# Fitting a minibinder to a RelE/ParE family toxin

A cysteine marks one end of the binding site on this RelE/ParE family toxin, from a Bacteroidia type II toxin-antitoxin system. From there the site runs along a helix, beside a charged loop.

Target: MSGFVLKEIEEIKGSKYDFYKLEIDGNCAFDEFENKICSNKQHLSEFTTLLSYAQHYANGERIPDKKLKPIYLKIKDVSTFEFRSKHLRIYFFCTSSNPDRIIALCGYKNRQKSDISSLTSIVKRYLID

Starting minibinder: MELSKEELIKAIAKRVEEYDASSEEFFNFVRVGYRFFKKRGNEEEFLEYIKKSVKERYPENAEEYIKRIEKVVK

Structure prediction before any mutation:
């Protein structure tokens, strides 16, 4: 089985940037997290809001700083970001001037330190793949 | 604690309906919700729920908004 596959996120369609979800060895963190949060009405509402932020971003529209923050991973030529809600985080990255935005991981706020470590590993592996 | 199909539809529709249908945000959330349910085979039930809500909330503009809803989920 091949390592890394980019799949379109049909919920998000924009005029300026394209969002993809990352599949690693047949597993997609975005899809797995989406299914996980369906058991909680508050998290479902928050997840829907984060997808709307991604839609605005994909259209080239500004997102308030408290809802979209850069993350410094110390990886050359990579920009990494998080969409933020009260309980949830969606992590994505891009390279150089490429319009593609790759959602590599989703998680809860209270797991953020561990998730950022995982994100760093994922991005490094993606760049070698 | 799993939410039923109906509970999921109502929860997402409630988020959509926080915006007035004259706004772009309403249609952004309609598209997000539609695709969320498409992956689950429930997109038509969601769409029907939203259209019914639009007819009730915006009787004078319902045709216009419903056409736009159908366009954003295309």
């Amino acid at each position: 089985m091949s390592g890394f596959v980019l799949k379109e996120i049909e919920e998000i369609k924009g005029s300026k940037y394209d969002f993809y979800k990352l599949e690693i060895d047949g597993n997609c963190a975005f899809d797995e997290f989406e299914n996980k949060i369906c058991s909680n009405k508050q998290h479902l509402s928050e997840f829907t809001t984060l997808l709307s932020y991604a839609q605005h971003y994909a259209n080239g529209e500004r997102i308030p700083d408290k809802k979209l923050k850069p993350i410094y991973l110390k990886i050359k030529d990579v920009s990494t970001f998080e969409f933020r809600s009260k309980h949830l985080r969606i992590y994505f990255f891009c390279t150089s001037s490429n319009p593609d935005r790759i959602i590599a991981l989703c998680g809860y706020k209270n797991r953020q330190k561990s998730d950022i470590s995982s994100l760093t590993s994922i991005v490094k592996r993606y760049l070698i793949d | 604690m799993e939410l039923s199909k109906e509970e999921l539809i109502k929860a997402i529709a409630k988020r959509v309906e926080e915006y007035d249908a004259s706004s772009e945000e309403f249609f952004n959330f309609v598209r997000v919700g539609y695709r969320f349910f498409k992956k689950r085979g429930n997109e038509e039930e969601f769409l029907e729920y939203i259209k019914k809500s639009v007819k009730e909330r915006y009787p004078e503009n319902a045709e216009e908004y419903i056409k736009r809803i159908e366009k954003v989920v295309k």

Every structure and outcome here is computed, and none is measured. Each mutant is compared with the reference, the best design so far. Substitutions are always in the binder.

## 1. What does L to M at position 8 do?

The mutant scores above the start and becomes the reference. On the first helix, methionine touches the target's C38 and L44, as leucine does. Binder L3 gains a backbone hydrogen bond to C38, so the flexible side chain may let the neighboring loop settle.

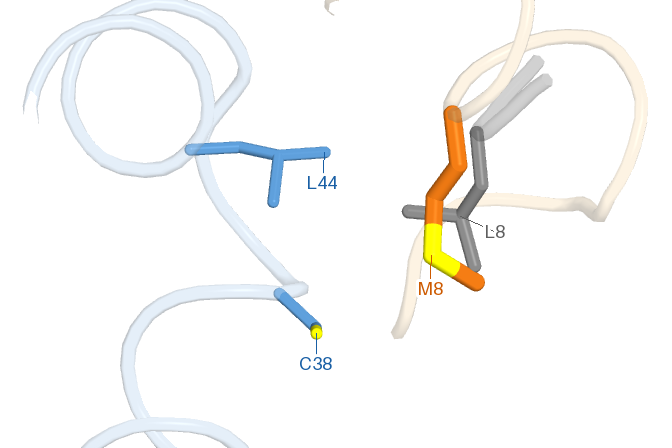
L to M at position 8 beside C38 and L44, with the old side chain gray, the new one orange and target residues blue. In every panel, a dashed line is a polar contact in that particular model; the discussion ignores those that don't recur across predictions.

## 2. What about K to E at position 14 with E to I at position 25?

The mutant scores level with the reference, which stays. E14 gains a salt bridge to the target's K41, while I25, on the second helix, gives up glutamate's hydrogen bond and packing with target H56. The effects may cancel.

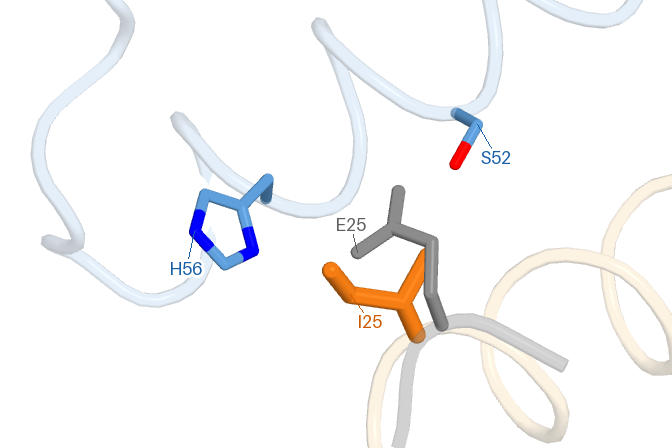
E to I at position 25, with target S52 and H56.

## 3. How does E to H at position 25 fare?

It is expected to hurt. Histidine still rests against the target's H56 but loses the hydrogen bond, and two contacts elsewhere disappear.

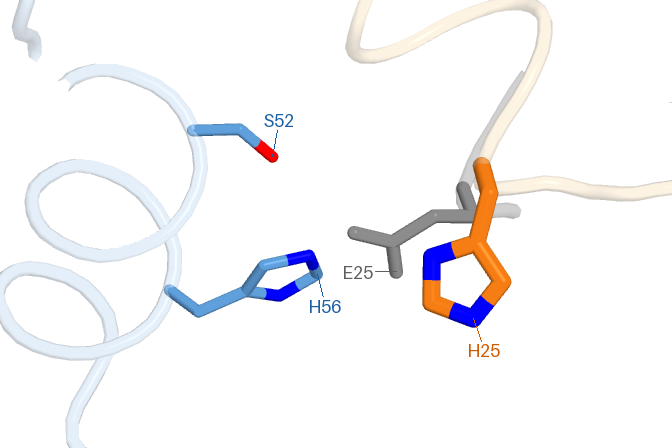
E to H at position 25, with target S52 and H56.

## 4. What follows from L to A at position 3 and N to F at position 28?

Predicted binding is about unchanged. Alanine lets go of the target's C38 and K41, keeping only S39. Phenylalanine trades a hydrogen bond to target H56 for packing against L51, S52 and Q55, perhaps offsetting that loss.

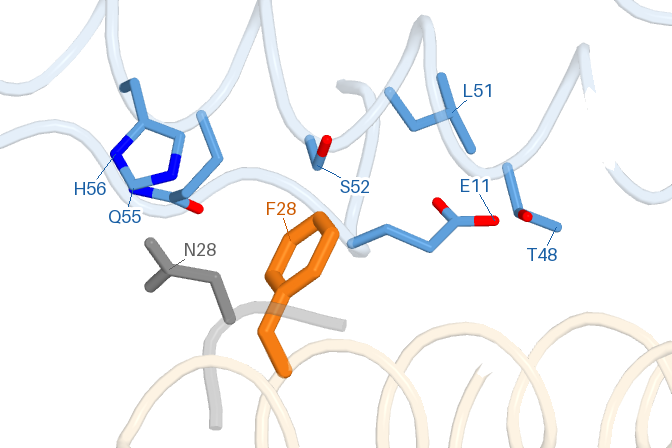
N to F at position 28, with target L51, S52, Q55 and H56.

## 5. What about K to Y at position 39 with R to W at position 40?

The mutant scores far below the reference. Binder K39 normally pairs with the target's E11 and E34, and R40 with E34. Uncharged rings cannot form these salt bridges, a plausible reason why no reliable binding arrangement emerges, though neither substitution is tested alone.

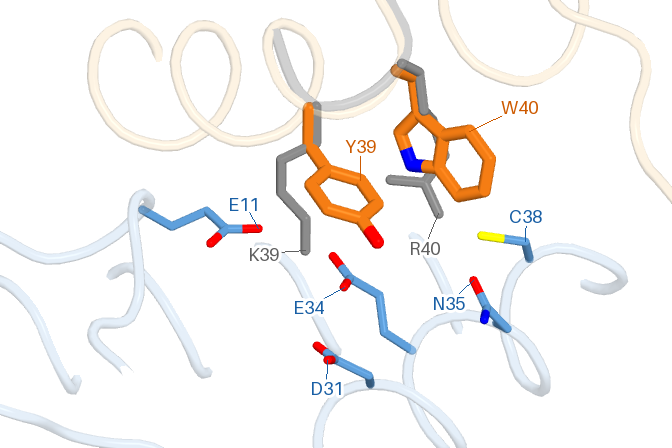
K to Y at position 39 and R to W at position 40, laid onto the earlier design's pose near target E11, E34 and N35.

## 6. What happens with F to H at position 36?

This is a far poorer predicted binder. Phenylalanine lies against the target's E34, C38 and L44, whereas with histidine the binder cannot be placed with confidence. A smaller, polar ring probably suits this largely nonpolar spot badly.

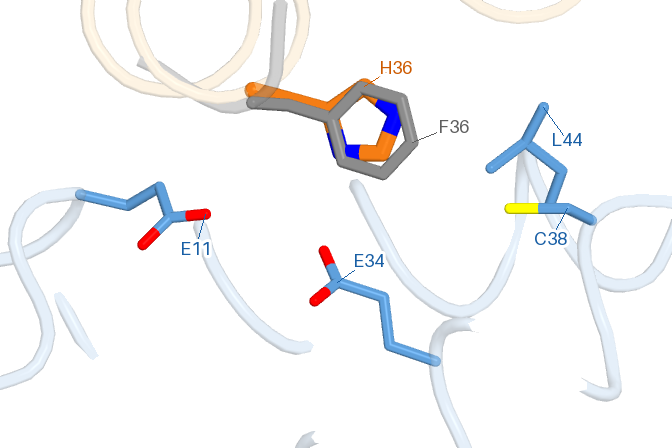
F to H at position 36, with target E34, C38 and L44.

## 7. And M to N at position 1?

The mutant scores far above the reference and replaces it. Either terminal residue only grazes the target's S39, so its own contacts do not explain the gain. Elsewhere, binder I12 and F36 now reach target T48.

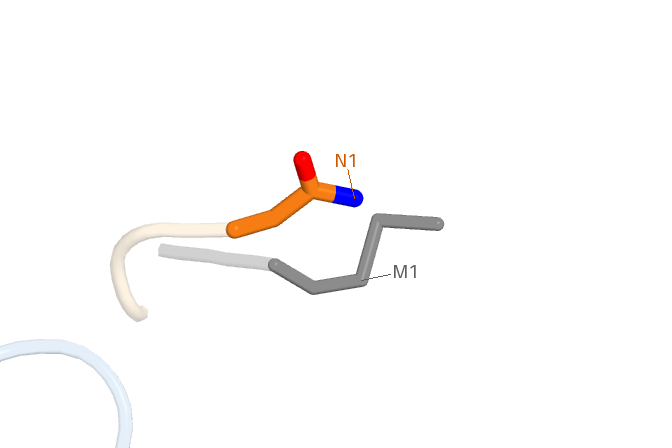
M to N at position 1, with no target residue close enough to draw.

## 8. How do E to D at position 2 and R to N at position 31 fare?

Together they are expected to hurt badly. E2's packing on the target's C38 fades, as do R31's packing on target K13 and hydrogen bond to Q55. Both replacements are shorter, so lost reach at either position could be responsible.

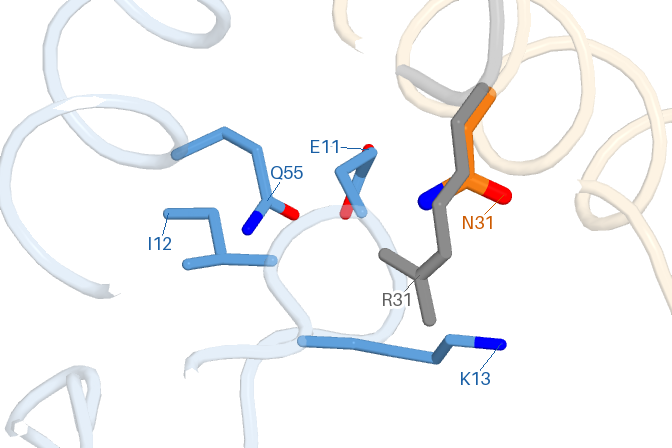
R to N at position 31, with target E11, K13 and Q55.

## 9. What about E to R at position 25 with R to Y at position 31?

The mutant roughly ties, and the reference stays. R25 touches the target's Y53 as well as H56. Y31 loses the hydrogen bond to target Q55 but lies against E11, K13 and Q55, suggesting that a large ring can stand in for arginine.

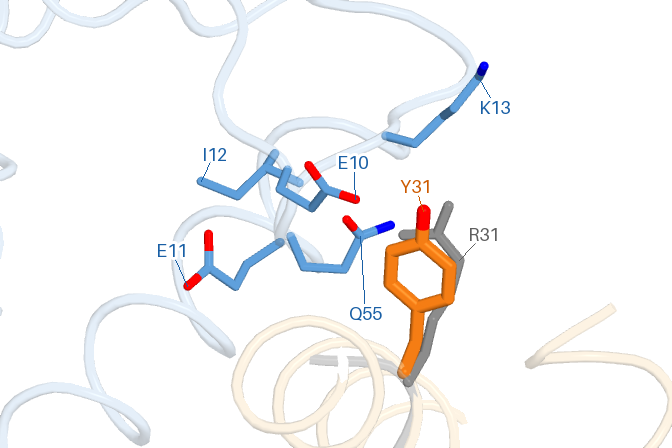
R to Y at position 31, with target E11, K13 and Q55.

## 10. What does F to H at position 29 do?

It gives a poorer predicted binder. Phenylalanine covers the target's T48, T49 and S52, while histidine here keeps only S52. The lost coverage may be the cost.

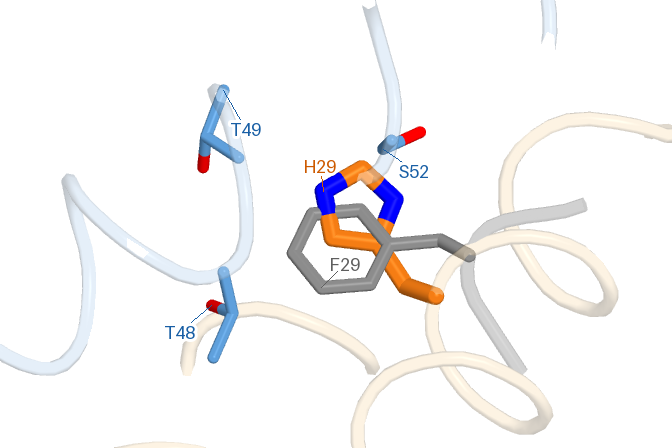
F to H at position 29, with target T48, T49 and S52.

## 11. What if E to I at position 25 accompanies F to H at position 29?

The pair is expected to help, and both substitutions carry forward. I25 rests on the target's S52, Y53 and H56. H29 now covers target T48, T49 and S52 and hydrogen bonds to the latter two. Only I25 separates this mutant from the last, so it may seat histidine, one helical turn away, within reach of those hydroxyls.

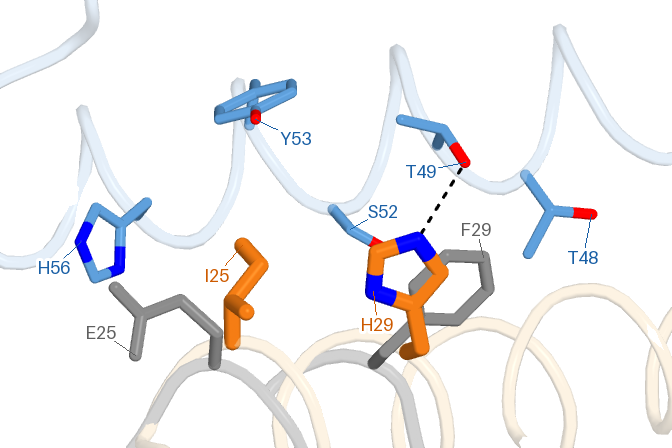
F to H at position 29 and E to I at position 25, with target T49, S52, Y53 and H56.

## 12. How does R to E at position 35 fare?

It scores below the reference. Glutamate still touches the target's E10 and E11, but arginine's salt bridge to E10 is gone. An acid beside two acids is probably unfavorable.

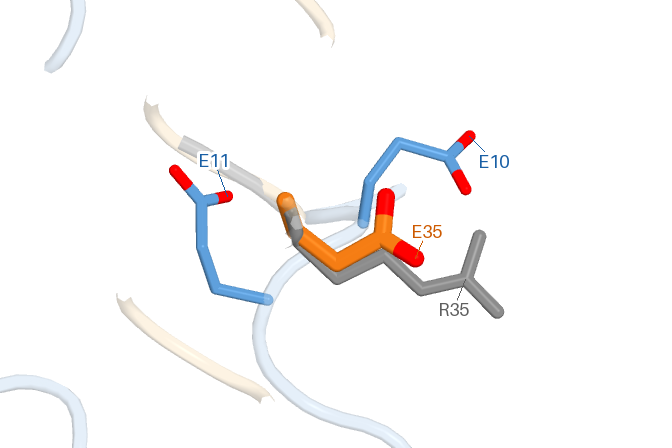
R to E at position 35, with target E10 and E11.

## 13. What about N to M at position 1 with I to P at position 25?

The result is a poorer predicted binder. Proline loses the target's Y53 and H56, only brushes S52 and may disturb the helix. Methionine still just skims target S39, but it reverses an earlier gain, so proline cannot take all the blame.

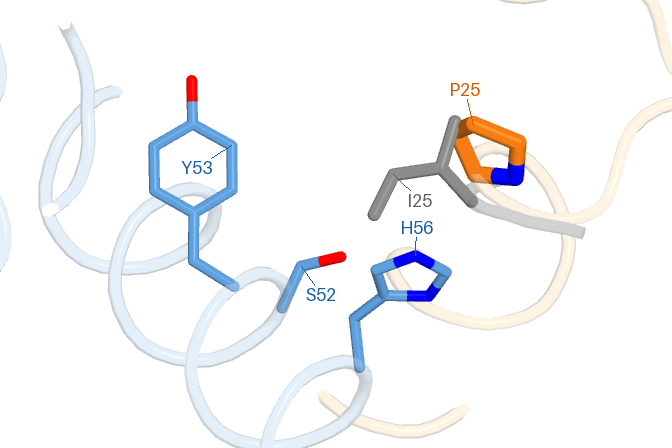
I to P at position 25, with target S52, Y53 and H56.

## 14. What comes of V to A at position 32?

The substitution is expected to hurt. Valine spans the target's E11, T48, L51 and S52, while alanine reaches only T48 and L51. It likely underfills the space between the target's loop and helix.

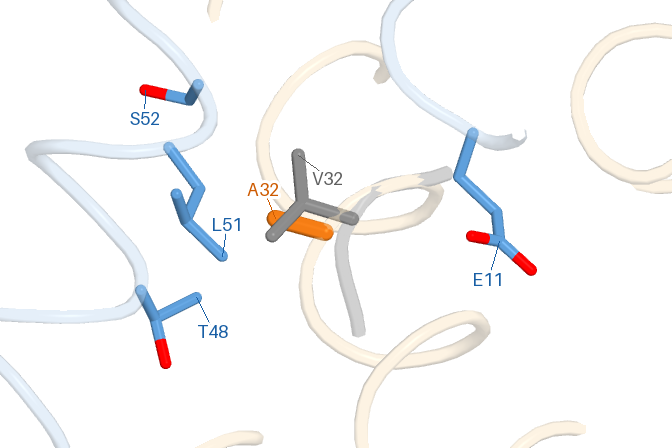
V to A at position 32, with target E11, T48, L51 and S52.

## 15. And E to D at position 7 with F to T at position 36?

This mutant scores below the reference. D7 adds a salt bridge to the target's K41, but threonine loses phenylalanine's contacts with target E34, C38 and L44. Given the histidine result at position 36, the missing nonpolar ring is the likelier cause.

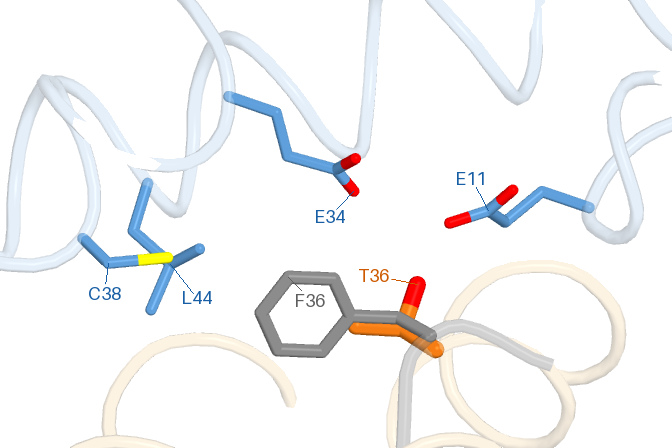
F to T at position 36, with target E34, C38 and L44.

## 16. What does H to Q at position 29 do?

The mutant falls far below the reference in predicted binding. Glutamine keeps the hydrogen bond to the target's T49 and still touches S52, but loses the S52 hydrogen bond and the packing on T48 and T49. A flexible amide may fit less snugly than a well-seated ring.

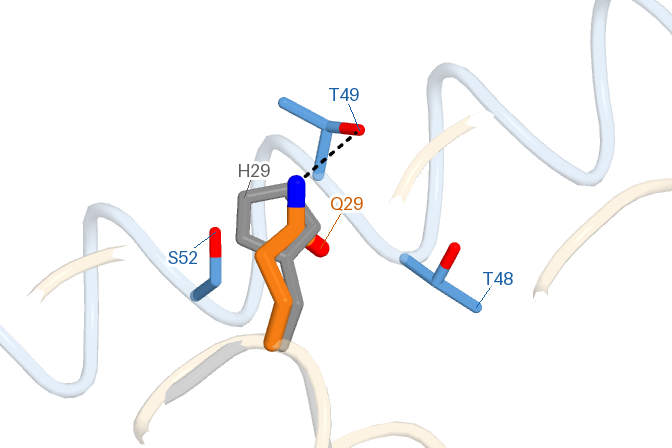
H to Q at position 29, with target T48, T49 and S52.

## 17. What about I to V at position 12 with N to A at position 28?

This better predicted binder becomes the reference. V12 keeps the target's L44 and adds T48, while A28 gives up a hydrogen bond but rests on target Q55 and H56. Binder Y19 gains a hydrogen bond to target Y53, although H29 now touches only S52. Smaller side chains may let the helices resettle, but neither can be credited alone.

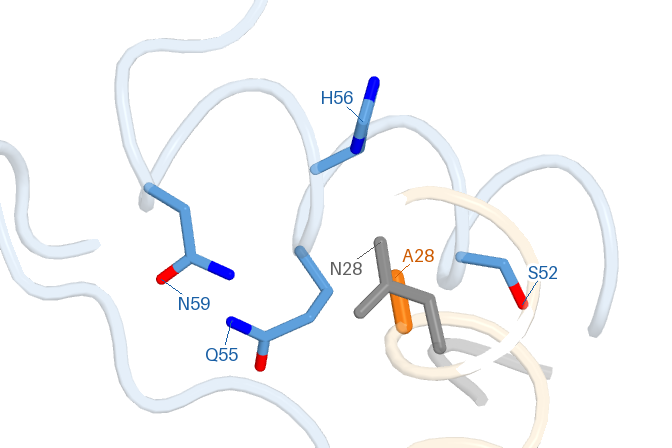
N to A at position 28, with target S52, Q55 and H56.

## 18. How do I to H at position 25 and K to D at position 38 fare?

They score far below the reference. H25 hydrogen bonds to the target's H56 but loses Y53, as does binder Y19. Binder D38 puts a negative charge near target E10. Either could contribute.

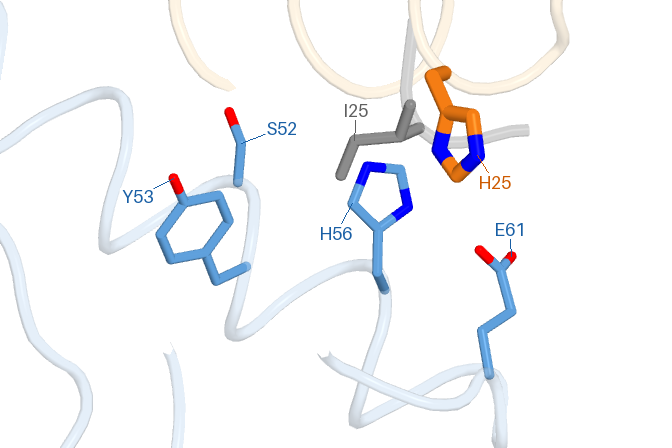
I to H at position 25, with target Y53 and H56.

## What does this target want from a binder?

The best design is mutant 17, which scores far above the start and has a confidently predicted interface. It carries N1, M8, V12, I25, A28 and H29.

Final sequence: NELSKEEMIKAVAKRVEEYDASSEIFFAHVRVGYRFFKKRGNEEEFLEYIKKSVKERYPENAEEYIKRIEKVVK

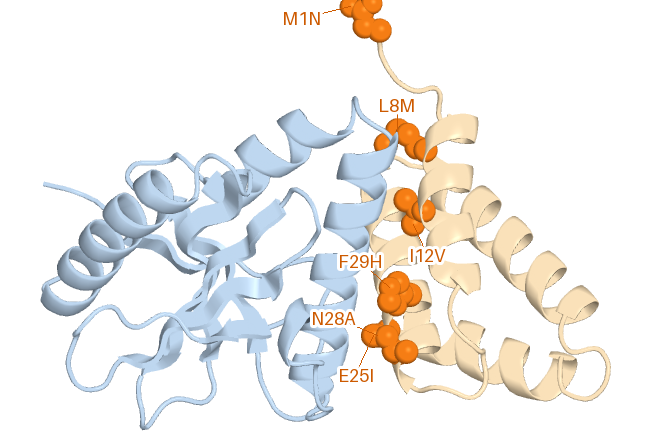
The final complex, with the target pale blue, the binder pale orange and side chains that differ from the start as orange spheres.

The predictions favor a nonpolar core: binder M8 and F36 against the target's C38 and L44, V12 against L44 and T48, and V32 against T48 and L51. Further along, they favor binder I25 beside target Y53 and H56, with histidine at position 29 helping only in its company. A28 belongs to a successful pair, and N1 is favored for unclear reasons.

Around the core, they favor positive binder residues R35, K39 and R40 facing the target's E10, E11 and E34, and a long or large side chain at position 31. They argue against acids near target E10, a small or polar residue at binder position 36, alanine at 32, glutamine at 29 and histidine at 25.